# Shaping a minibinder against a Nocardiopsis YezG family protein

How does a small protein grip the edge of a β-sheet? The exposed backbone offers hydrogen bonds to an incoming strand, but water offers them too, so side chains must add burial and fit while accommodating nearby charges. The target here, a YezG family immunity protein from Nocardiopsis, presents such an edge beside a helix. All structures and binding effects below, however plausible, are predictions rather than measurements.

Target sequence, possibly a single domain: MEFSEHEKLIEIGRNLASEAPEDWLRIEVDVFMLAEVSTSSVEVFKEDGSREFFDIPFSASMAFRELREGMHTAEYGTWFSAQYSLEKPGRFKVEYDYDNEPPFPYPLDSERYANDYLKFPRALENIPEWLFGKFEECKRRERERIEDSNQEDQ

Starting binder, 83 residues: SNGTRSINDNGNPVYEADFDLPITAEKLEALLKKLYAALAEELALLAKADGATAAVIRQTIREIKGSIKRSTAKLEQVRREAQ

Folding the sequences together gives this model.
Amino acid sequence: MEFSEHEKLIEIGRNLASEAPEDWLRIEVDVFMLAEVSTSSVEVFKEDGSREFFDIPFSASMAFRELREGMHTAEYGTWFSAQYSLEKPGRFKVEYDYDNEPPFPYPLDSERYANDYLKFPRALENIPEWLFGKFEECKRRERERIEDSNQEDQ
Amino acid sequence: SNGTRSINDNGNPVYEADFDLPITAEKLEALLKKLYAALAEELALLAKADGATAAVIRQTIREIKGSIKRSTAKLEQVRREAQ
Repeated sequence: MEFSEHEKLIEIGRNLASEAPEDWLRIEVDVFMLAEVSTSSVEVFKEDGSREFFDIPFSASMAFRELREGMHTAEYGTWFSAQYSLEKPGRFKVEYDYDNEPPFPYPLDSERYANDYLKFPRALENIPEWLFGKFEECKRRERERIEDSNQEDQ
Repeated sequence: SNGTRSINDNGNPVYEADFDLPITAEKLEALLKKLYAALAEELALLAKADGATAAVIRQTIREIKGSIKRSTAKLEQVRREAQ
């Protein structure tokens, strides 16, 4: 077997722990991901009760992308958002969101969603309305670019 | 499956499991000391709490007790493997 969700989630946990401060107790990771773009946050809760934000380690970021790709099915697509928690001495918990718009903290061109769907399609009945909206916006912008180009050639 | 799958209140799938995370006996002993201290603090808070506050504290206590159980088992494993 080439892909295992369970083994990839363990890999994520080990990669997070290897780069975390030694006195960590719990690590919370939020991931928002499309084929061409992702954003993540890592919050570490420490033994002294303090908490600190970190950039996601590259090894963990790569493992999340491999997880997303491996979990894809033709029927349900793949998730847009994941919340991953790690707790000493070794327990993970992950929540996936397949259906809600990922809350990227910056404006995102609708083309990014269209390109993600091309790589990670899902059955028509499983496309949420907000995602159809992104596809329609992408089509409209492309038509406007073509029309503007033709007008300039005049 | 090696873990527990569920659906949360938002309808989102959840998966959770224990796994082997390398850690020394010394660090496990230190962690257990802190976990028992945290448990004592939550029990003291529970004694003064009511209603929804007590429910939150009970949930925290369950989580701490789970961590103690897993850390104790891991410590025993690490000590056995050091022989």

The binder's second strand pairs with target Phe92, Val94 and Tyr96. The following loop lays binder Phe19 and Leu21 between the target's sheet and helix, and the binder's two helices add peripheral contacts. Each trial mutates the current lead, initially this design, and is judged against it. Residues are the binder's unless labelled as the target's.

## Trial 1: p.Asp18His and p.Ile23Lys

Incorporating p.Asp18His and p.Ile23Lys is predicted to reduce affinity. At the end of the pairing strand, Asp18 forms a salt bridge with target Arg91, whereas the largely neutral histidine only rests against it and target Gly90. In the loop, Lys23 loses isoleucine's contact with target Lys88, perhaps through charge repulsion. Either loss could matter.

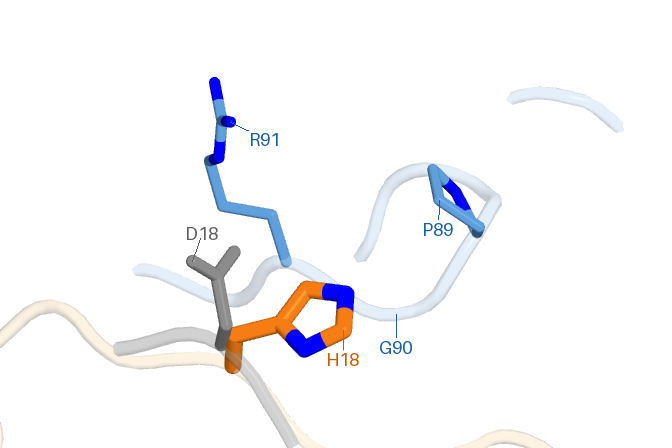
p.Asp18His beside target Pro89, Gly90 and Arg91, with the old side chain gray, the new one orange and target residues blue. Dashes in these pictures mark polar contacts in a single prediction; the text follows the consensus of the predictions, so the two can differ.

## Trial 2: p.Tyr15Glu and p.Ser71Trp

Together, p.Tyr15Glu and p.Ser71Trp are expected to weaken binding greatly. Mid-strand, Tyr15 hydrogen-bonds to target His6 and covers target Leu9 and Phe92, while Ser71, on the second helix, meets target Pro89. The variant cannot be placed reliably, so explanations are tentative: glutamate may suit that greasy patch poorly, and tryptophan may be too bulky.

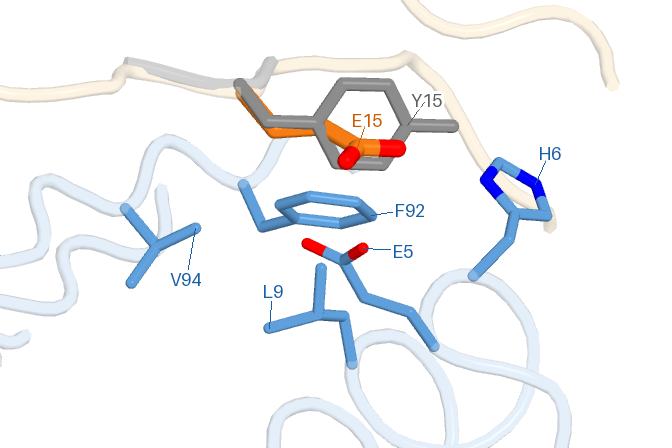
p.Tyr15Glu with target Glu5, His6, Leu9, Phe92 and Val94.

## Trial 3: p.Asp18Tyr and p.Lys34Leu

Where p.Asp18Tyr and p.Lys34Leu are made, this binder's predicted affinity slips. Tyr18 spreads across target Pro89, Gly90 and Arg91 but forfeits the salt bridge. On the first helix, position 34 trades target Glu47 for target Leu25. The new nonpolar contacts apparently fail to repay the lost polar ones.

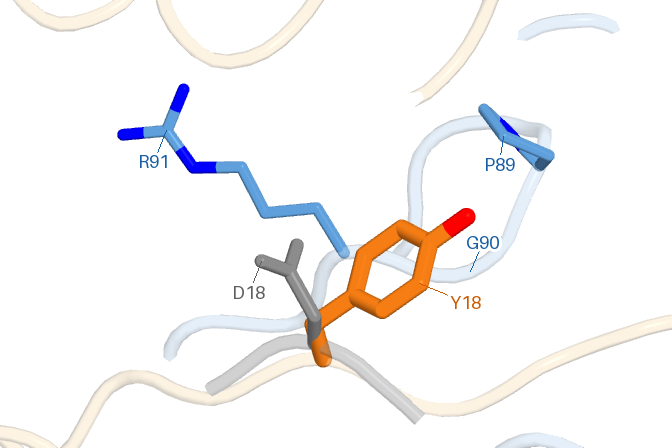
p.Asp18Tyr against target Pro89, Gly90 and Arg91.

## Trial 4: p.Val14Asp, p.Asp20Leu and p.Leu28Val

Incorporating p.Val14Asp, p.Asp20Leu and p.Leu28Val sharply reduces modelled affinity. Strand residue Val14 lies across target Lys93 and Glu95, but aspartate, a poor strand former, holds neither. In the loop, Leu20 abandons a salt bridge and backbone hydrogen bond to target Arg14 and meets target Pro89 instead. Helix position 28 loses only a glancing contact, and the binder shifts.

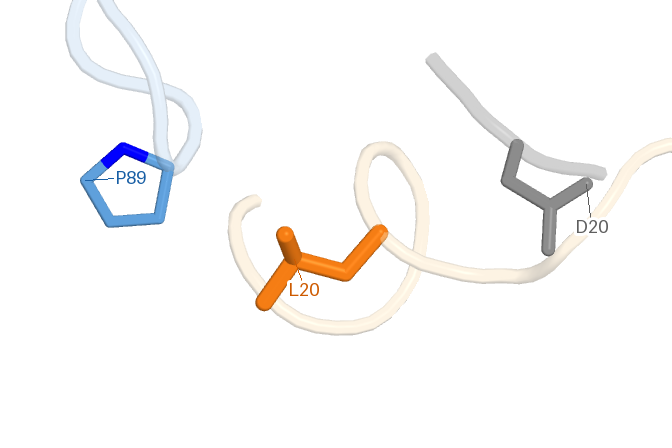
p.Asp20Leu near target Pro89, with the old binder laid onto the new pose.

## Trial 5: p.Asn8Val, p.Glu16Ile and p.Phe19Leu

The combination of p.Asn8Val, p.Glu16Ile and p.Phe19Leu is expected to weaken binding severely. The binder docks differently, and the first strand loses Asn8's hydrogen bond to target Glu95. Ile16 leaves target Arg91 and Lys93 for Phe19's former pocket by target Ile10, Gly13 and Phe92, while Leu19 moves on to target Ala17 and Trp24. This suggests that the strand slips out of register.

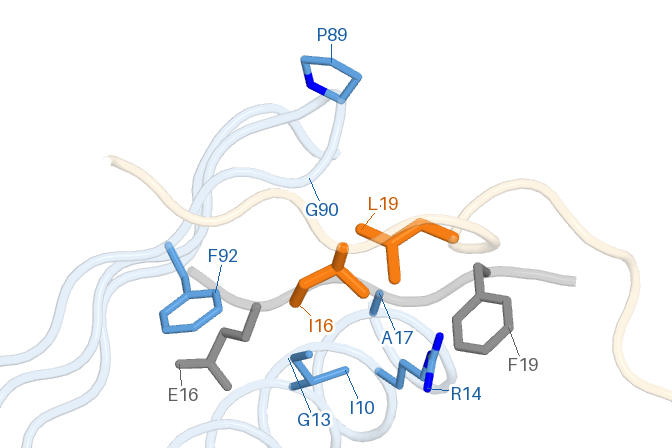
p.Phe19Leu and p.Glu16Ile near target Ile10, Gly13, Arg14 and Phe92, with the old binder laid onto the new pose.

## Trial 6: p.Asn10Tyr, p.Phe19Val and p.Leu21Tyr

With p.Asn10Tyr, p.Phe19Val and p.Leu21Tyr, computed affinity falls. Val19 keeps the backbone hydrogen bond to target Gly90 but no longer reaches target Gly13 or Leu86, probably leaving the pocket underfilled. Tyr21 gains a hydrogen bond to the backbone of target Pro89 but loses target Arg14. Tyr10, in a loop, finds no lasting partner.

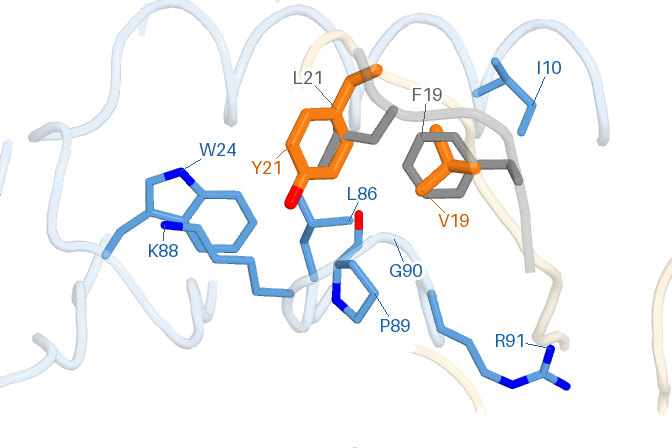
p.Phe19Val and p.Leu21Tyr among target Ile10, Trp24, Leu86 and Pro89.

## Trial 7: p.Ala17Gly and p.Leu21Val

Introducing p.Ala17Gly and p.Leu21Val is predicted to lower affinity. Gly17 still pairs with the backbone of target Phe92, but lacks the methyl group that touches it and may loosen the strand. As the binder shifts, the shorter Val21 gains a backbone hydrogen bond to target Pro89 but gives up target Arg14, Ala17 and Gly90.

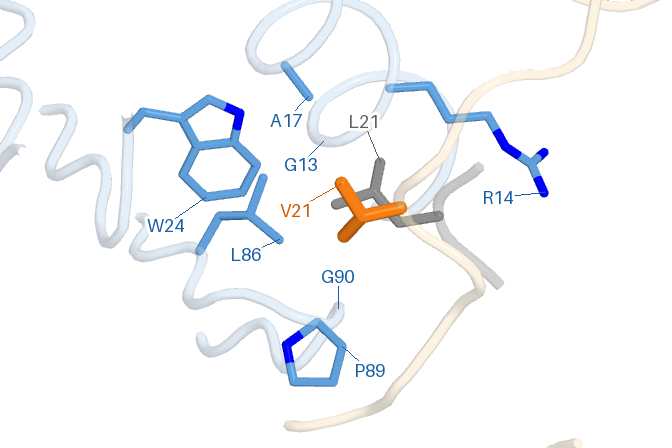
p.Leu21Val near target Arg14, Ala17, Trp24 and Pro89.

## Trial 8: p.Pro13Ile, p.Leu21Ala and p.Ser67Asp

The mutations p.Pro13Ile, p.Leu21Ala and p.Ser67Asp are expected to weaken binding. Ile13 preserves proline's strand contacts with target Tyr96 and Tyr98. Ala21, however, loses all of leucine's packing, making just a backbone hydrogen bond to target Arg14. In the shifted pose, Asp67 on the second helix hydrogen-bonds to target Phe58 and Ser59 but sits near the like charge of target Glu19.

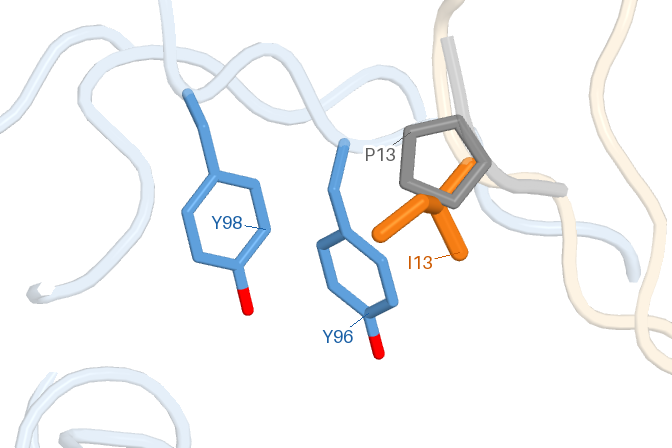
p.Pro13Ile beside target Tyr96 and Tyr98.

## Trial 9: p.Asp18Glu, p.Leu21Val and p.Thr72Ile

Where p.Asp18Glu, p.Leu21Val and p.Thr72Ile are combined, predicted affinity drops. Glu18 retains the salt bridge to target Arg91, although Glu16 loses its own. Val21 again falls short of target Arg14 and Ala17, a plausible cost of the smaller side chain. Helix position 72 has no stable target contact in either form.

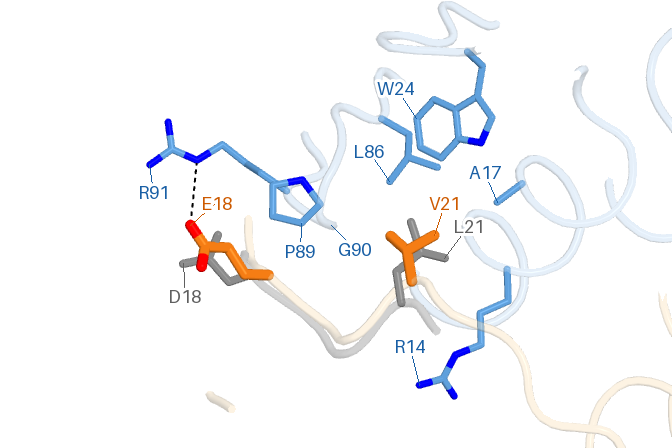
p.Leu21Val and p.Asp18Glu with target Arg14, Ala17, Trp24 and Arg91.

## Trial 10: p.Asn8Gly, p.Leu21Val and p.Arg70Asp

Incorporating p.Asn8Gly, p.Leu21Val and p.Arg70Asp reduces computed affinity. Gly8 drops the hydrogen bond to target Glu95, though Asn10 picks one up. Val21 merely grazes leucine's site, and reversing the charge at helix position 70 removes a salt bridge to target Glu87 and contact with target Pro89. The blame cannot be apportioned.

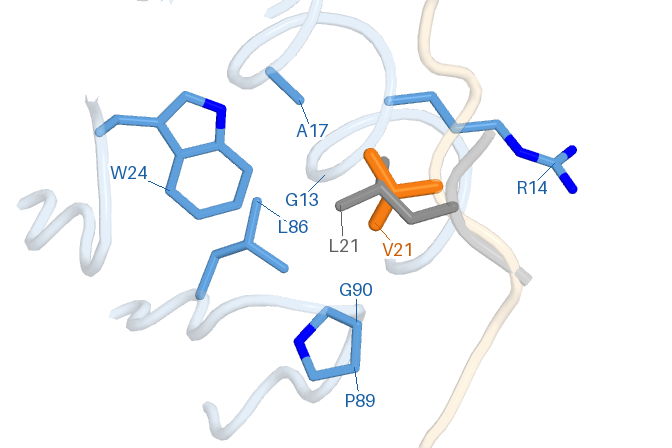
p.Leu21Val beside target Ala17, Trp24, Leu86 and Pro89.

## Trial 11: p.Glu16Ala, p.Ala17Gly and p.Ser71Gly

Combining p.Glu16Ala, p.Ala17Gly and p.Ser71Gly is expected to impair binding. Ala16 still touches target Lys93 but loses target Arg91, Gly17 keeps only its backbone bonding to target Phe92, and Gly71 leaves target Pro89 as the binder shifts. Each mutation removes side-chain atoms, probably leaving a thinner, more flexible interface.

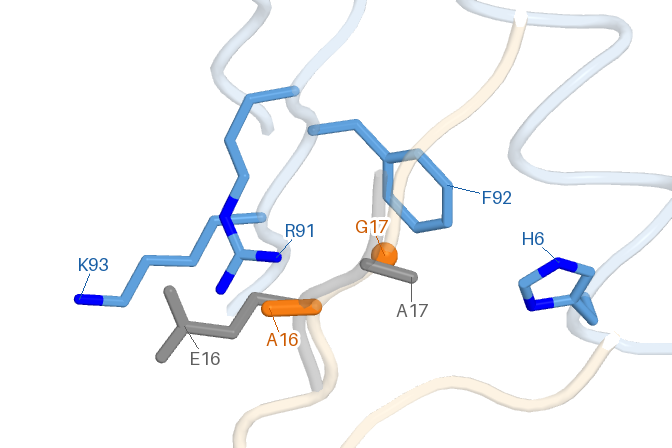
p.Ala17Gly and p.Glu16Ala with target His6, Arg91, Phe92 and Lys93.

## Trial 12: p.Asn8Thr and p.Tyr15Asp

Where p.Asn8Thr and p.Tyr15Asp are made, modelled affinity plunges. The binder adopts a different pose, with Thr8 no longer bonded to target Glu95. Asp15 loses tyrosine's packing and its backbone pairing with target Val94, and only brushes target Arg14. As in trial 2, the result hints that this nonpolar patch resists burying an acid.

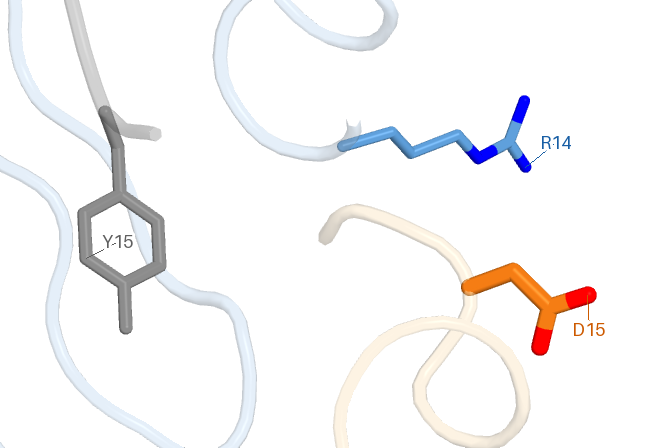
p.Tyr15Asp near target Arg14, with the old binder laid onto the new pose.

## Trial 13: p.Asn12Phe, p.Glu16Leu and p.Asp18Glu

Incorporating p.Asn12Phe, p.Glu16Leu and p.Asp18Glu is predicted to boost affinity. At the start of the pairing strand, Phe12 keeps contact with target Tyr96 and Asp97 but loses the hydrogen bond to target Glu95. Leu16 lies against target Arg91 and Lys93, whose long aliphatic stems can suit a nonpolar partner, and Glu18 also touches that arginine.

Neither 16 nor 18 now forms a salt bridge, so those charge pairs appear dispensable. The binder shifts, bringing Ile23 to target Ser18 and Leu31 to target Asn15. No single mutation can be credited, and all three pass into the current lead.

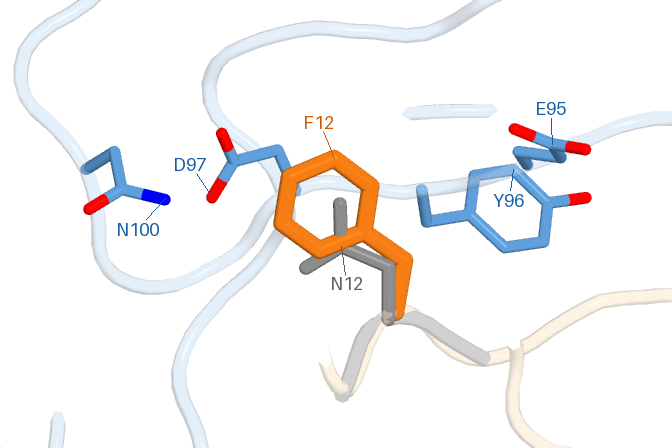
p.Asn12Phe with target Glu95, Tyr96, Asp97 and Asn100.

## Trial 14: p.Phe19Tyr and p.Leu35Met

The pair p.Phe19Tyr and p.Leu35Met is expected to weaken binding greatly. Tyr19 keeps target Ile10 and the backbone bond to target Gly90, but loses target Gly13, Arg14, Leu86 and Phe92. The pocket may have neither room nor a partner for the hydroxyl. On the first helix, Met35 also surrenders most of leucine's contact with target Phe58 and Ser59.

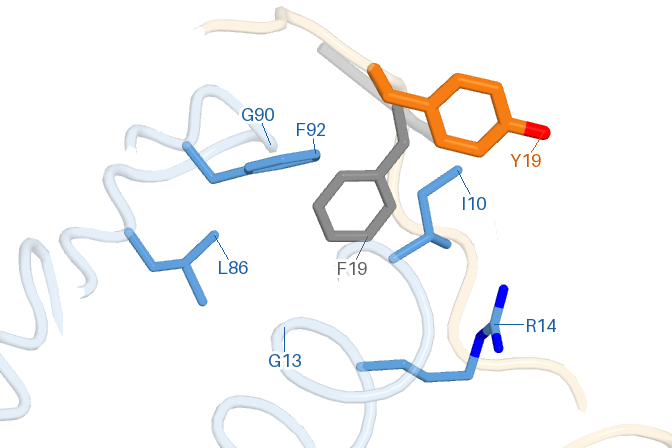
p.Phe19Tyr among target Ile10, Gly13, Leu86 and Phe92.

## Trial 15: p.Phe12Asn and p.Tyr15Leu

Where p.Phe12Asn and p.Tyr15Leu are made, predicted affinity climbs. Restoring Asn12 recovers the hydrogen bond to target Glu95. Leu15 gives up target His6 and Leu9 but still meets target Phe92 and pairs with target Val94, suggesting that nonpolar character matters more here than tyrosine's hydroxyl. Either mutation could drive the gain, and both join the current lead.

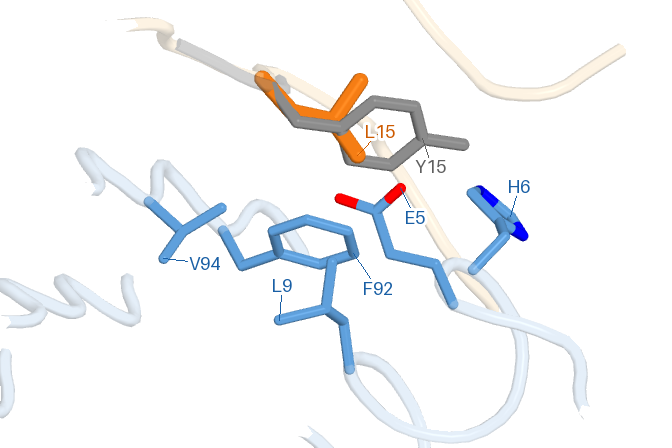
p.Tyr15Leu with target Glu5, His6, Leu9, Phe92 and Val94.

## Trial 16: p.Leu16Tyr, p.Ala17Ile and p.Phe19Leu

Introducing p.Leu16Tyr, p.Ala17Ile and p.Phe19Leu is predicted to reduce affinity drastically. In the current lead, these positions cover target Arg91, Phe92, Lys93 and the adjoining pocket. No dependable docking emerges for the variant, so contacts cannot explain the loss. Isoleucine might crowd target Phe92, and leucine might underfill the pocket.

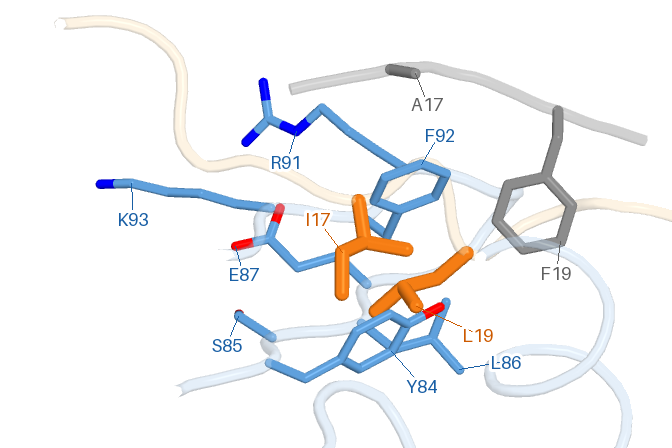
p.Phe19Leu and p.Ala17Ile near target Leu86, Arg91 and Phe92, with the variant laid onto the earlier design's pose.

## What this target wants from a binder

The best design comes from trial 15 and carries p.Tyr15Leu, p.Glu16Leu and p.Asp18Glu relative to the start. It is predicted to bind far better than the starting binder, with a confidently modelled interface.

Final sequence: SNGTRSINDNGNPVLLAEFDLPITAEKLEALLKKLYAALAEELALLAKADGATAAVIRQTIREIKGSIKRSTAKLEQVRREAQ

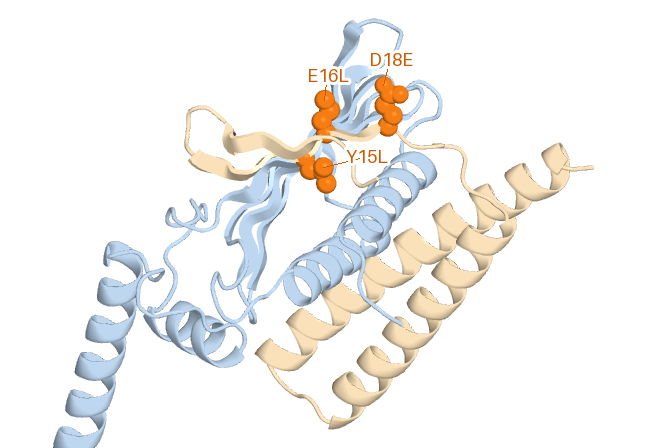
The final complex, with the target pale blue, the binder pale orange and side chains that differ from the start as orange spheres.

The predictions favor a binder strand held in register, with positions 13, 15, 17 and 19 bonded to the backbone of target Tyr96, Val94, Phe92 and Gly90. Along it, they favor Asn12 to hydrogen-bond with target Glu95, nonpolar Val14 and Leu16 over the target's long charged side chains, Leu15 and a small Ala17 against target Phe92, and an acid at 18 beside target Arg91.

In the loop, they favor Phe19 filling the pocket by target Ile10, Gly13 and Leu86, and Leu21 against target Trp24 and Pro89. The final model's helices add support, with Leu35, Ala38 and Ile64 around target Phe58, and salt bridges from Lys34 to target Glu11 and Glu66 and from Arg70 to target Glu19.

Because every trial combines mutations, the warnings are inferences. The predictions disfavor acids at 14 or 15, glycine or isoleucine at 17, aromatic rings at 18, and every replacement tried for Phe19 or Leu21.